# A minibinder against a RelE/ParE family toxin

The target is a type II toxin-antitoxin system RelE/ParE family toxin from Lactococcus hodotermopsidis: MRMLVTDSFYEDYNGIIKFLIENNATQKYIAKVESEIKQALDSIEESPYGNPKIEDTPFRKKIRFKYITLYVIYDEFVRVARVFHEKEDWINELD

The starting design is an 88-residue minibinder: MKIKLTEEDIKKLKEYKEKVEEAEDDEIFERFREFLEKILKKNPDSRRVKFTLHSLKGARKYKGEVRIKLNKVIVGVGISTLLEAAAA

Co-folded model of the target and the binder:
């Protein structure tokens, strides 16, 4: 199934990296975060139906490491919409 | 997935990795973005290249020192992961 990764996802990702920089994370740790998020995308692409749907929304969530990736399945493709840290109030960011 | 990089591509990646640590403005990051666009043409399905390119695009919403710091991390991490993929 074709996967489209949105600008909003990359903006979220940049916000995560910015937060880590501001909190003095090592470059090694930031690279691990990037790797885990990329692996979450690989998992979504391989098994888009393998993750739970969020009640009363079109979103499914993939949890990996400390991050939650939100995506929607359409007839012909998967749209990867957002990524948040597990401790964020990401439910209030859903529209 | 393996990334197709020539020896010249690898040399340029290593040069960029050193140069971006000393960056004081956005010029080096735009040159690197243009270089990555050429790499993407040879590797149109590379998630690593796409991630780095789109992250650089997203960083444009920030200004000044914040943008420079963010770009240094994006490029540094992006280069390291590409070099590791090429070495595997």
């Amino acid at each position: 199934m074709r996967m489209l990764v949105t600008d909003s996802f990359y903006e979220d990702y940049n916000g995560i990296i910015k937060f880590l920089i501001e909190n003095n994370a090592t470059q090694k740790y930031i690279a691990k975060v990037e790797s885990e998020i990329k692996q979450a995308l690989d998992s979504i692409e391989e098994s888009p139906y393998g993750n739970p749907k969020i009640e009363d929304t079109p979103f499914r969530k993939k949890i990996r490491f400390k991050y939650i990736t939100l995506y929607v399945i359409y007839d012909e493709f998967v749209r990867v919409a957002r990524v948040f840290h597990e401790k964020e109030d990401w439910i209030n960011e859903l529209d | 997935m393996k990334i197709k990089l020539t020896e010249e591509d690898i040399k340029k990646l290593k040069e960029y990795k050193e140069k971006v640590e000393e960056a004081e403005d956005d010029e080096i990051f735009e040159r690197f973005r243009e270089f990555l666009e050429k790499i993407l043409k040879k590797n149109p399905d590379s998630r690593r290249v796409k991630f780095t390119l789109h992250s650089l695009k997203g960083a444009r919403k920030y200004k000044g020192e914040v943008r420079i710091k963010l770009n240094k991390v994006i490029v540094g991490v992006g280069i390291s992961t590409l070099l590791e993929a090429a070495a595997a």

The site is mostly helical. The target's Tyr10, Tyr13, Ile17, Ile21, Ile30 and Leu41 offer aromatic and aliphatic surface, interspersed with charged residues such as Asp7, Lys18, Glu34, Lys38, Asp42 and Glu45. The binder meets it mainly with helices 3 and 4. All structures and binding outcomes here are computed, and none has been measured.

Every swap is in the binder. Each mutant is made from, and compared with, the baseline, meaning the best design so far.

## The aromatic patch and the target's Lys18

Real talk, is F51M+V66E bad news for predicted binding?

Result: No, it is good news: predicted binding rises. In helix 3, Phe51 lies against the target's Phe9, Tyr10, Tyr13, Lys38 and Leu41. The slimmer, flexible Met51 keeps Tyr13 and Lys38 and reaches Ile37. In helix 4, Val66 simply rests on the target's Lys18, whereas Glu66 forms a salt bridge with it, despite the like charge of the target's Glu22 nearby. Either swap could supply the gain, and both enter the baseline.

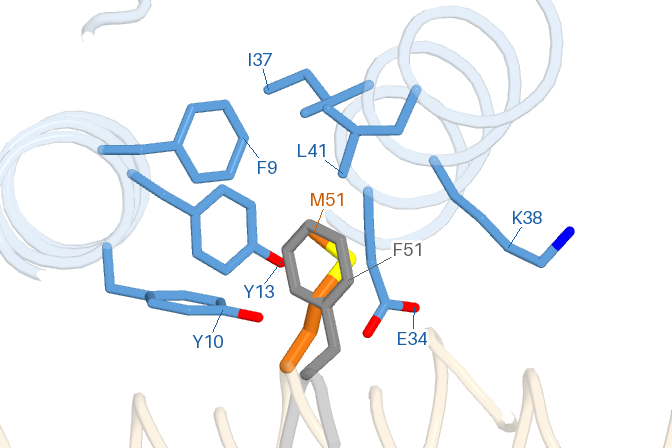
F51M beside the target's Tyr10, Tyr13, Ile37 and Lys38, with the old side chain gray, the new one orange and target residues blue. Here and below, any dashes link polar atoms that lie close in one sampled model; some don't hold up in repeat predictions, and the text doesn't count them.

## Binder positions 54 and 66

True or false: compared with the baseline, H54I changes predicted binding very little.

Result: False; predicted binding deteriorates sharply. His54, in helix 3, leans on the target's Tyr10 and makes a backbone hydrogen bond with Asn14. Isoleucine keeps only the Tyr10 contact, which suggests that hydrophobic contact alone is not enough here.

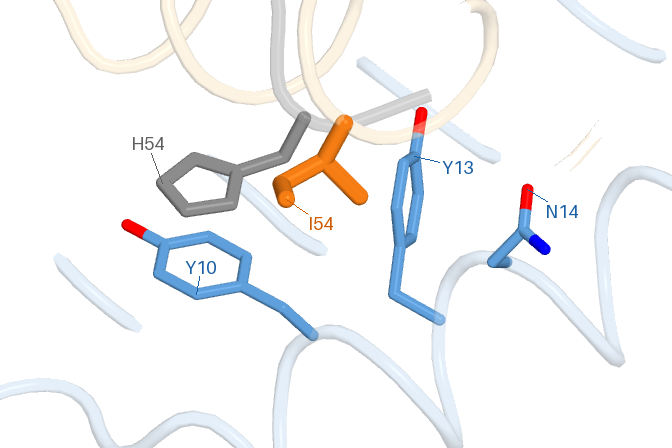
H54I with the target's Tyr10, Tyr13 and Asn14.

Does H54V+E66L strengthen the binder's modelled hold on the target?

Result: No, modelled binding gets much weaker. Val54 stays against the target's Tyr10 but lacks histidine's bond to Asn14. Leu66 gives up the salt bridge with the target's Lys18 and finds no lasting partner. Both positions lose a polar interaction, and this mutant alone cannot divide the cost between them.

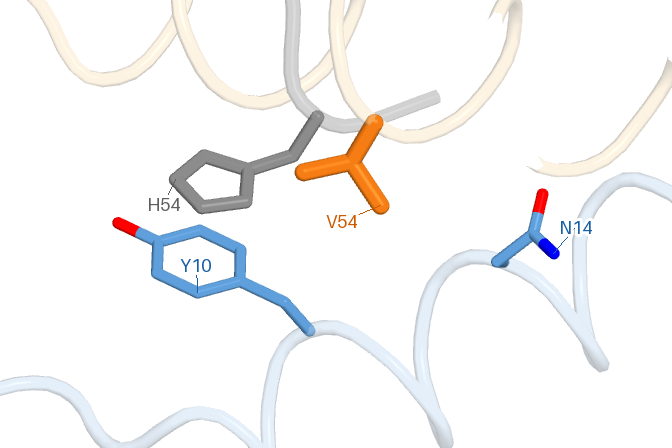
H54V, from the double mutant, with the target's Tyr10 and Asn14.

What is the impact of H54V alone on predicted binding strength?

Result: Predicted binding strength decreases. Again the contact with the target's Tyr10 survives and the Asn14 bond disappears. The drop is smaller than with H54V+E66L, which implies that replacing Glu66 with leucine carries a cost of its own.

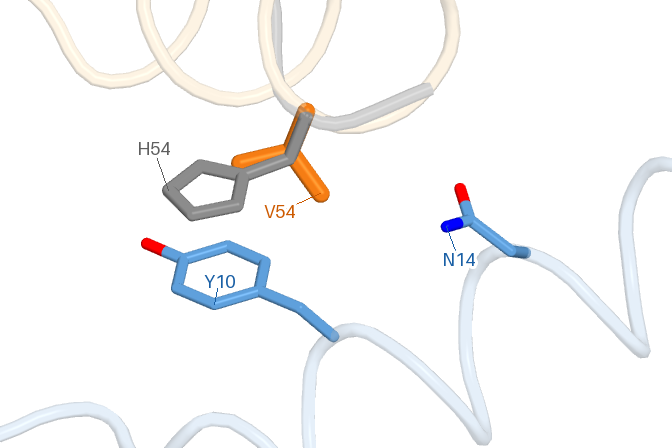
H54V with the target's Tyr10 and Asn14.

Is H54E+E66V bad news for binding in the model?

Result: Yes, modelled binding suffers. Glu54 still touches the target's Tyr10, but loses the Asn14 bond and brings a negative charge close to Asp7. Val66 only grazes the target's Lys18, where glutamate forms a salt bridge. Repulsion at one position and lost attraction at the other could both contribute.

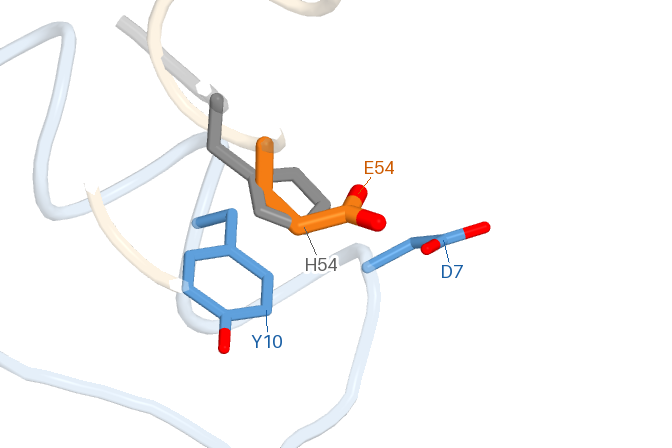
H54E with the target's Asp7 and Tyr10.

True or false: E66H leaves predicted binding about where the baseline has it.

Result: False; predicted binding deteriorates. His66 brushes the target's Glu22 and makes no salt bridge with Lys18. The binder's Tyr62, in a loop, gains a hydrogen bond to that lysine, but apparently a largely neutral histidine and this extra bond cannot replace a charge pair.

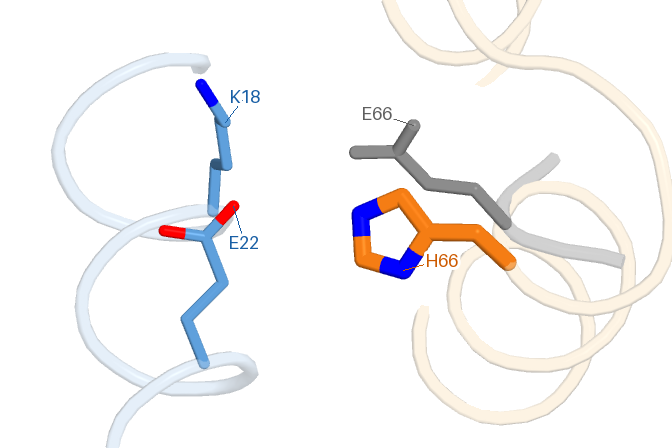
E66H with the target's Lys18 and Glu22.

Is H54R expected to tighten the binder's grip?

Result: Yes, it strengthens predicted binding. Arg54 keeps the contact with the target's Tyr10 and, in place of the Asn14 bond, forms a salt bridge with Asp7 and a hydrogen bond to the backbone of Val5. Arginine seems well suited, with a long stem to lie along the ring and a positive tip to reach polar partners beyond it. So the Asn14 bond can be spared when something replaces it. H54R joins the baseline.

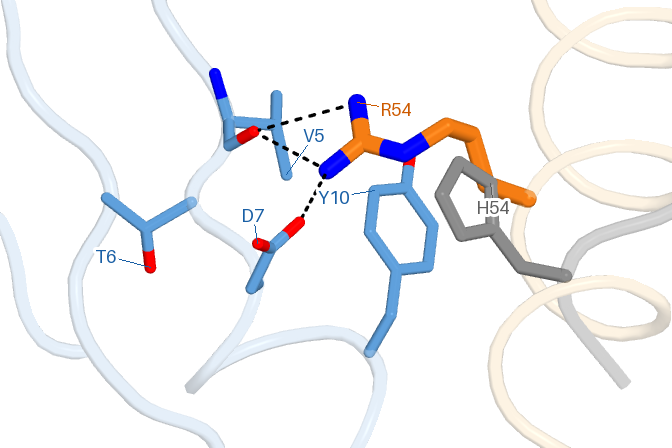
H54R with the target's Val5, Thr6, Asp7 and Tyr10.

## Around the target's Ile21 and Ile30

How does G58T+V73L affect computed binding strength?

Result: Computed binding strength falls steeply. In the baseline, Gly58 of helix 3 just skims the target's Asn14, while Val73 of helix 4 nestles against Ile21 and Ile30. The mutant has no reliable bound arrangement, so its contacts cannot be read. Both swaps add bulk, and crowding at either spot is plausible.

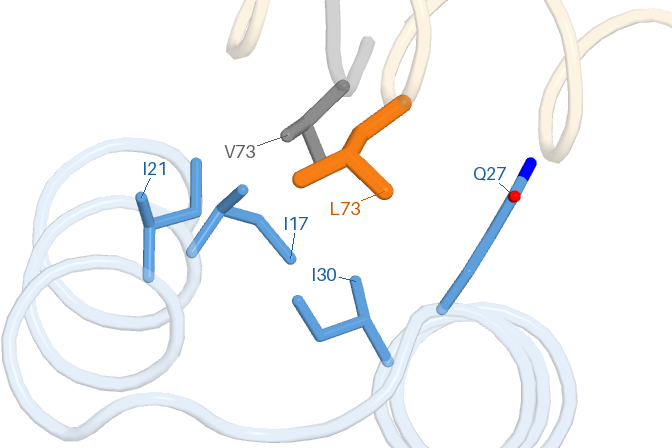
V73L with the target's Ile17, Ile21, Gln27 and Ile30.

Does R54D+V73Y spell trouble for predicted binding?

Result: Yes, predicted binding suffers badly, and the model cannot place the binder with confidence. Aspartate substitutes a short, negative side chain for the arginine that pairs with the target's Asp7. Tyrosine puts a large ring where valine fits against the target's Ile21 and Ile30. Either change could be enough.

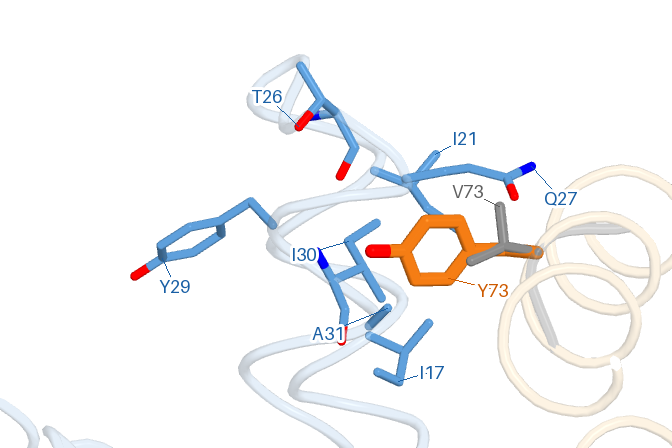
V73Y, with the mutant laid onto the earlier design's pose, among the target's Ile17, Ile21, Gln27 and Ile30.

True or false: M51F+V73I makes little difference to modelled binding.

Result: False; modelled binding deteriorates greatly, with no dependable pose to inspect. Phenylalanine restores a rigid ring where Met51 meets the target's Tyr10, Tyr13 and Lys38. Isoleucine adds one carbon to the side chain facing the target's Ile21 and Ile30. These look like conservative swaps, yet the pair is poorly tolerated, and neither can be singled out.

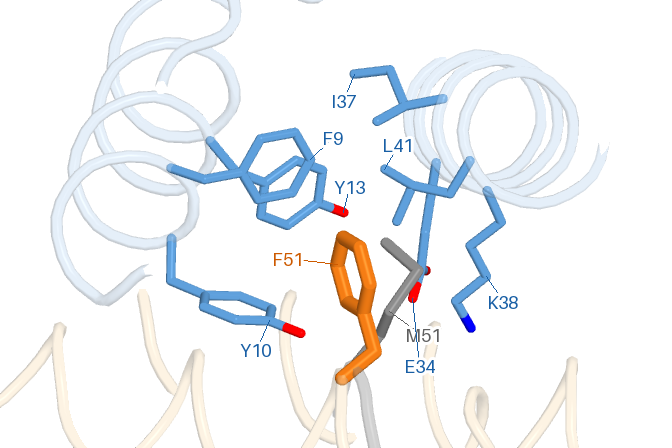
M51F with the target's Phe9, Tyr10, Tyr13, Lys38 and Leu41.

Does V73A strengthen the predicted hold on the target?

Result: No, predicted binding gets far weaker, and the binder's placement becomes uncertain. This time the change at 73 stands alone. Alanine lacks the methyl branches with which valine reaches the target's Ile21 and Ile30, so it probably leaves a gap. Alongside the larger residues, tried only in pairs, this suggests a spot that is particular about size.

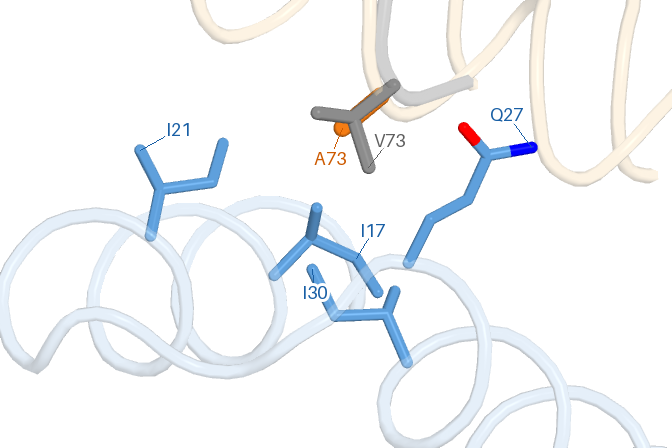
V73A with the target's Ile17, Ile21, Gln27 and Ile30.

## The contacts at the target's Lys18 and Tyr13

What does E66M do to expected binding strength?

Result: Expected binding strength decreases greatly. Glu66 both lies along the target's Lys18 and pairs with its charge, while methionine only lies along it. Farther off, the binder's Arg47 loses its packing against the target's Lys38 and Asp42. A side chain of similar reach does not suffice, so the negative charge appears to be what counts.

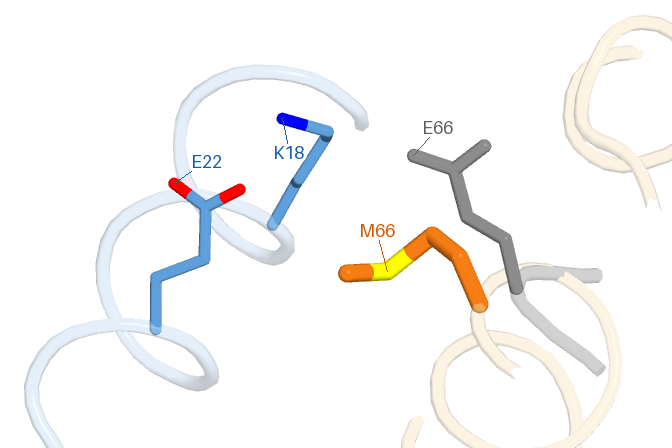
E66M with the target's Lys18 and Glu22.

Is M51F+G76Y bad news for computed binding?

Result: Yes, computed binding suffers heavily. Phe51 keeps methionine's partners on the target, Tyr10, Tyr13 and Lys38, and adds Phe9, Glu34 and Leu41. In helix 4, Tyr76 presses on the target's Gln27, which glycine hardly reaches. Meanwhile the binder's Arg47 stops packing against Lys38 and Asp42. The added bulk may shift how the helices sit, though the two swaps cannot be separated. Touching more of the target need not mean fitting it better.

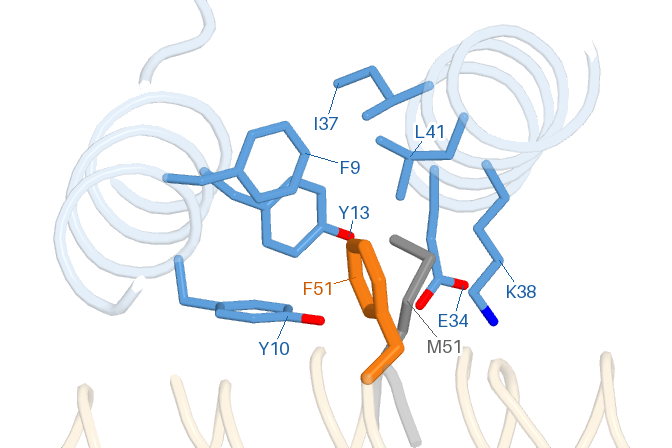
M51F, from the mutant that also carries G76Y, with the target's Phe9, Tyr10, Tyr13, Glu34, Lys38 and Leu41.

True or false: predicted binding changes very little with E66F.

Result: False; predicted binding deteriorates sharply, and no trustworthy complex emerges. A phenyl ring cannot reproduce glutamate's salt bridge with the target's Lys18, and its bulk may be awkward too. This agrees with the other uncharged replacements for Glu66.

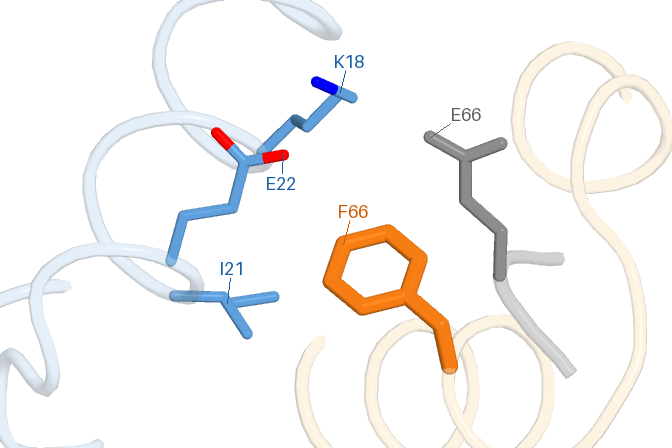
E66F with the target's Lys18, Ile21 and Glu22.

## Along binder helix 4

Does A85E strengthen the binder's hold in the model?

Result: Yes, it greatly strengthens modelled binding. Neither alanine nor glutamate at this position, near the end of helix 4, makes lasting contact with the target. The changes appear elsewhere: the binder's Arg48 gains a salt bridge with the target's Glu34, and the binder's Thr81 settles against Ala31 and Glu34. The effect may be indirect, through how the helices sit, but the contacts do not show how it arises. A85E joins the baseline.

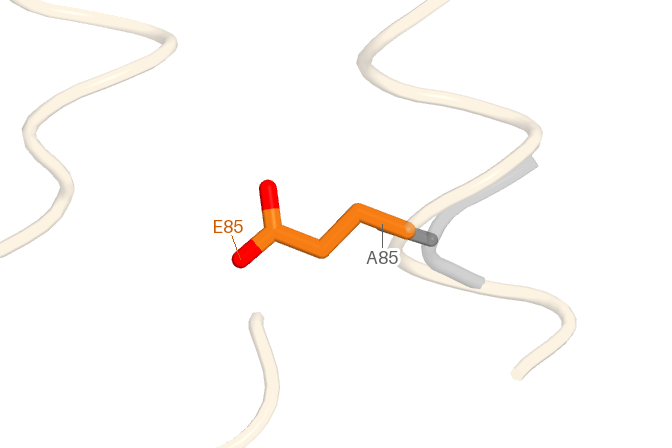
A85E, with no target residue close enough to be drawn.

What effect does I74F have on predicted binding strength?

Result: Predicted binding strength drops a long way. Ile74 only lightly touches the target's Asn14 and Ile17, whereas Phe74 presses against both. Across the interface, the binder's Arg54 loses its hydrogen bond to the target's Val5 backbone, Met51 leaves Tyr10, and Arg47 no longer rests on Asp42. The ring may act as a wedge, gaining local contact at the expense of helix 3.

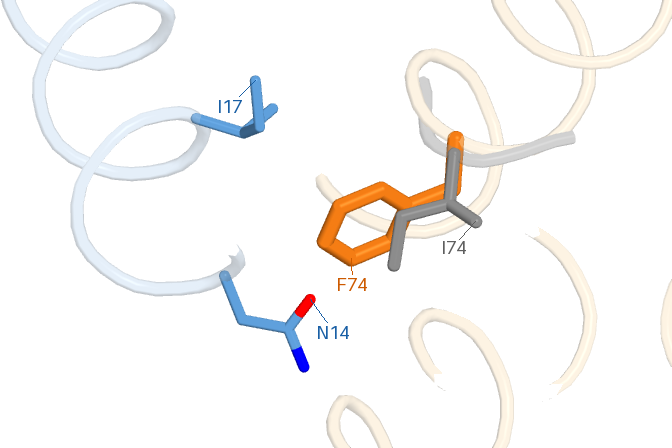
I74F with the target's Asn14 and Ile17.

Is L5F+V73I bad news for expected binding?

Result: Yes, expected binding suffers severely. Binder position 5 lies in a loop and has no consistent target contact as either leucine or phenylalanine. Val73 in this baseline meets the target's Ile17, Ile21 and Ile30, but Ile73 retains only Ile21. The binder's Arg54 also loses its bond to the Val5 backbone, and Arg47 its packing on Lys38 and Asp42. A poor fit at 73 is plausible, though L5F could also disturb the binder's own fold.

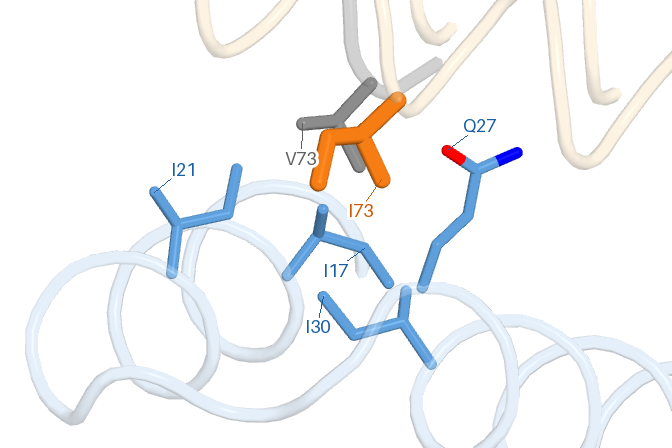
V73I with the target's Ile17, Ile21, Gln27 and Ile30.

## The whole interface

The best design carries F51M+H54R+V66E+A85E. It has a confidently modelled interface and is predicted to bind far better than the start.

Its sequence is: MKIKLTEEDIKKLKEYKEKVEEAEDDEIFERFREFLEKILKKNPDSRRVKMTLRSLKGARKYKGEERIKLNKVIVGVGISTLLEEAAA

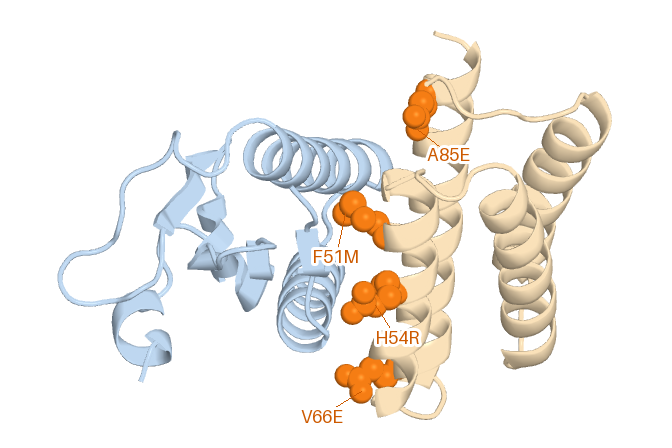
The final complex, with the target pale blue, the binder pale orange and the side chains that differ from the start shown as orange spheres.

So what does this target want from a binder? The predictions favor well-placed charges around a closely fitted hydrophobic center. On binder helix 3, they favor a long, positive side chain at 54, where arginine lies along the target's Tyr10 and reaches Asp7 and the Val5 backbone. Met51 covers the target's Tyr10, Tyr13 and Lys38, although its advantage over phenylalanine is never tested alone. Arg47 pairs with the target's Asp42 and Glu45, Arg48 pairs with Glu34, and Ser55 hydrogen bonds to Asn14, though none of these three is varied.

On helix 4, the predictions favor glutamate at 66 for the target's Lys18, and valine at 73 for Ile17, Ile21 and Ile30. The binder's Lys69, Leu70, Val77 and Thr81 extend that packing. Glutamate at 85 is strongly favored even without a direct contact.

The predictions argue against short hydrophobic or acidic residues at 54, uncharged residues at 66, alanine at 73 and an aromatic ring at 74. Extra bulk at 58, 73 or 76 also appears only in mutants predicted to bind much worse, though always beside another swap. For this target, they favor matching charge and size over simply adding contact.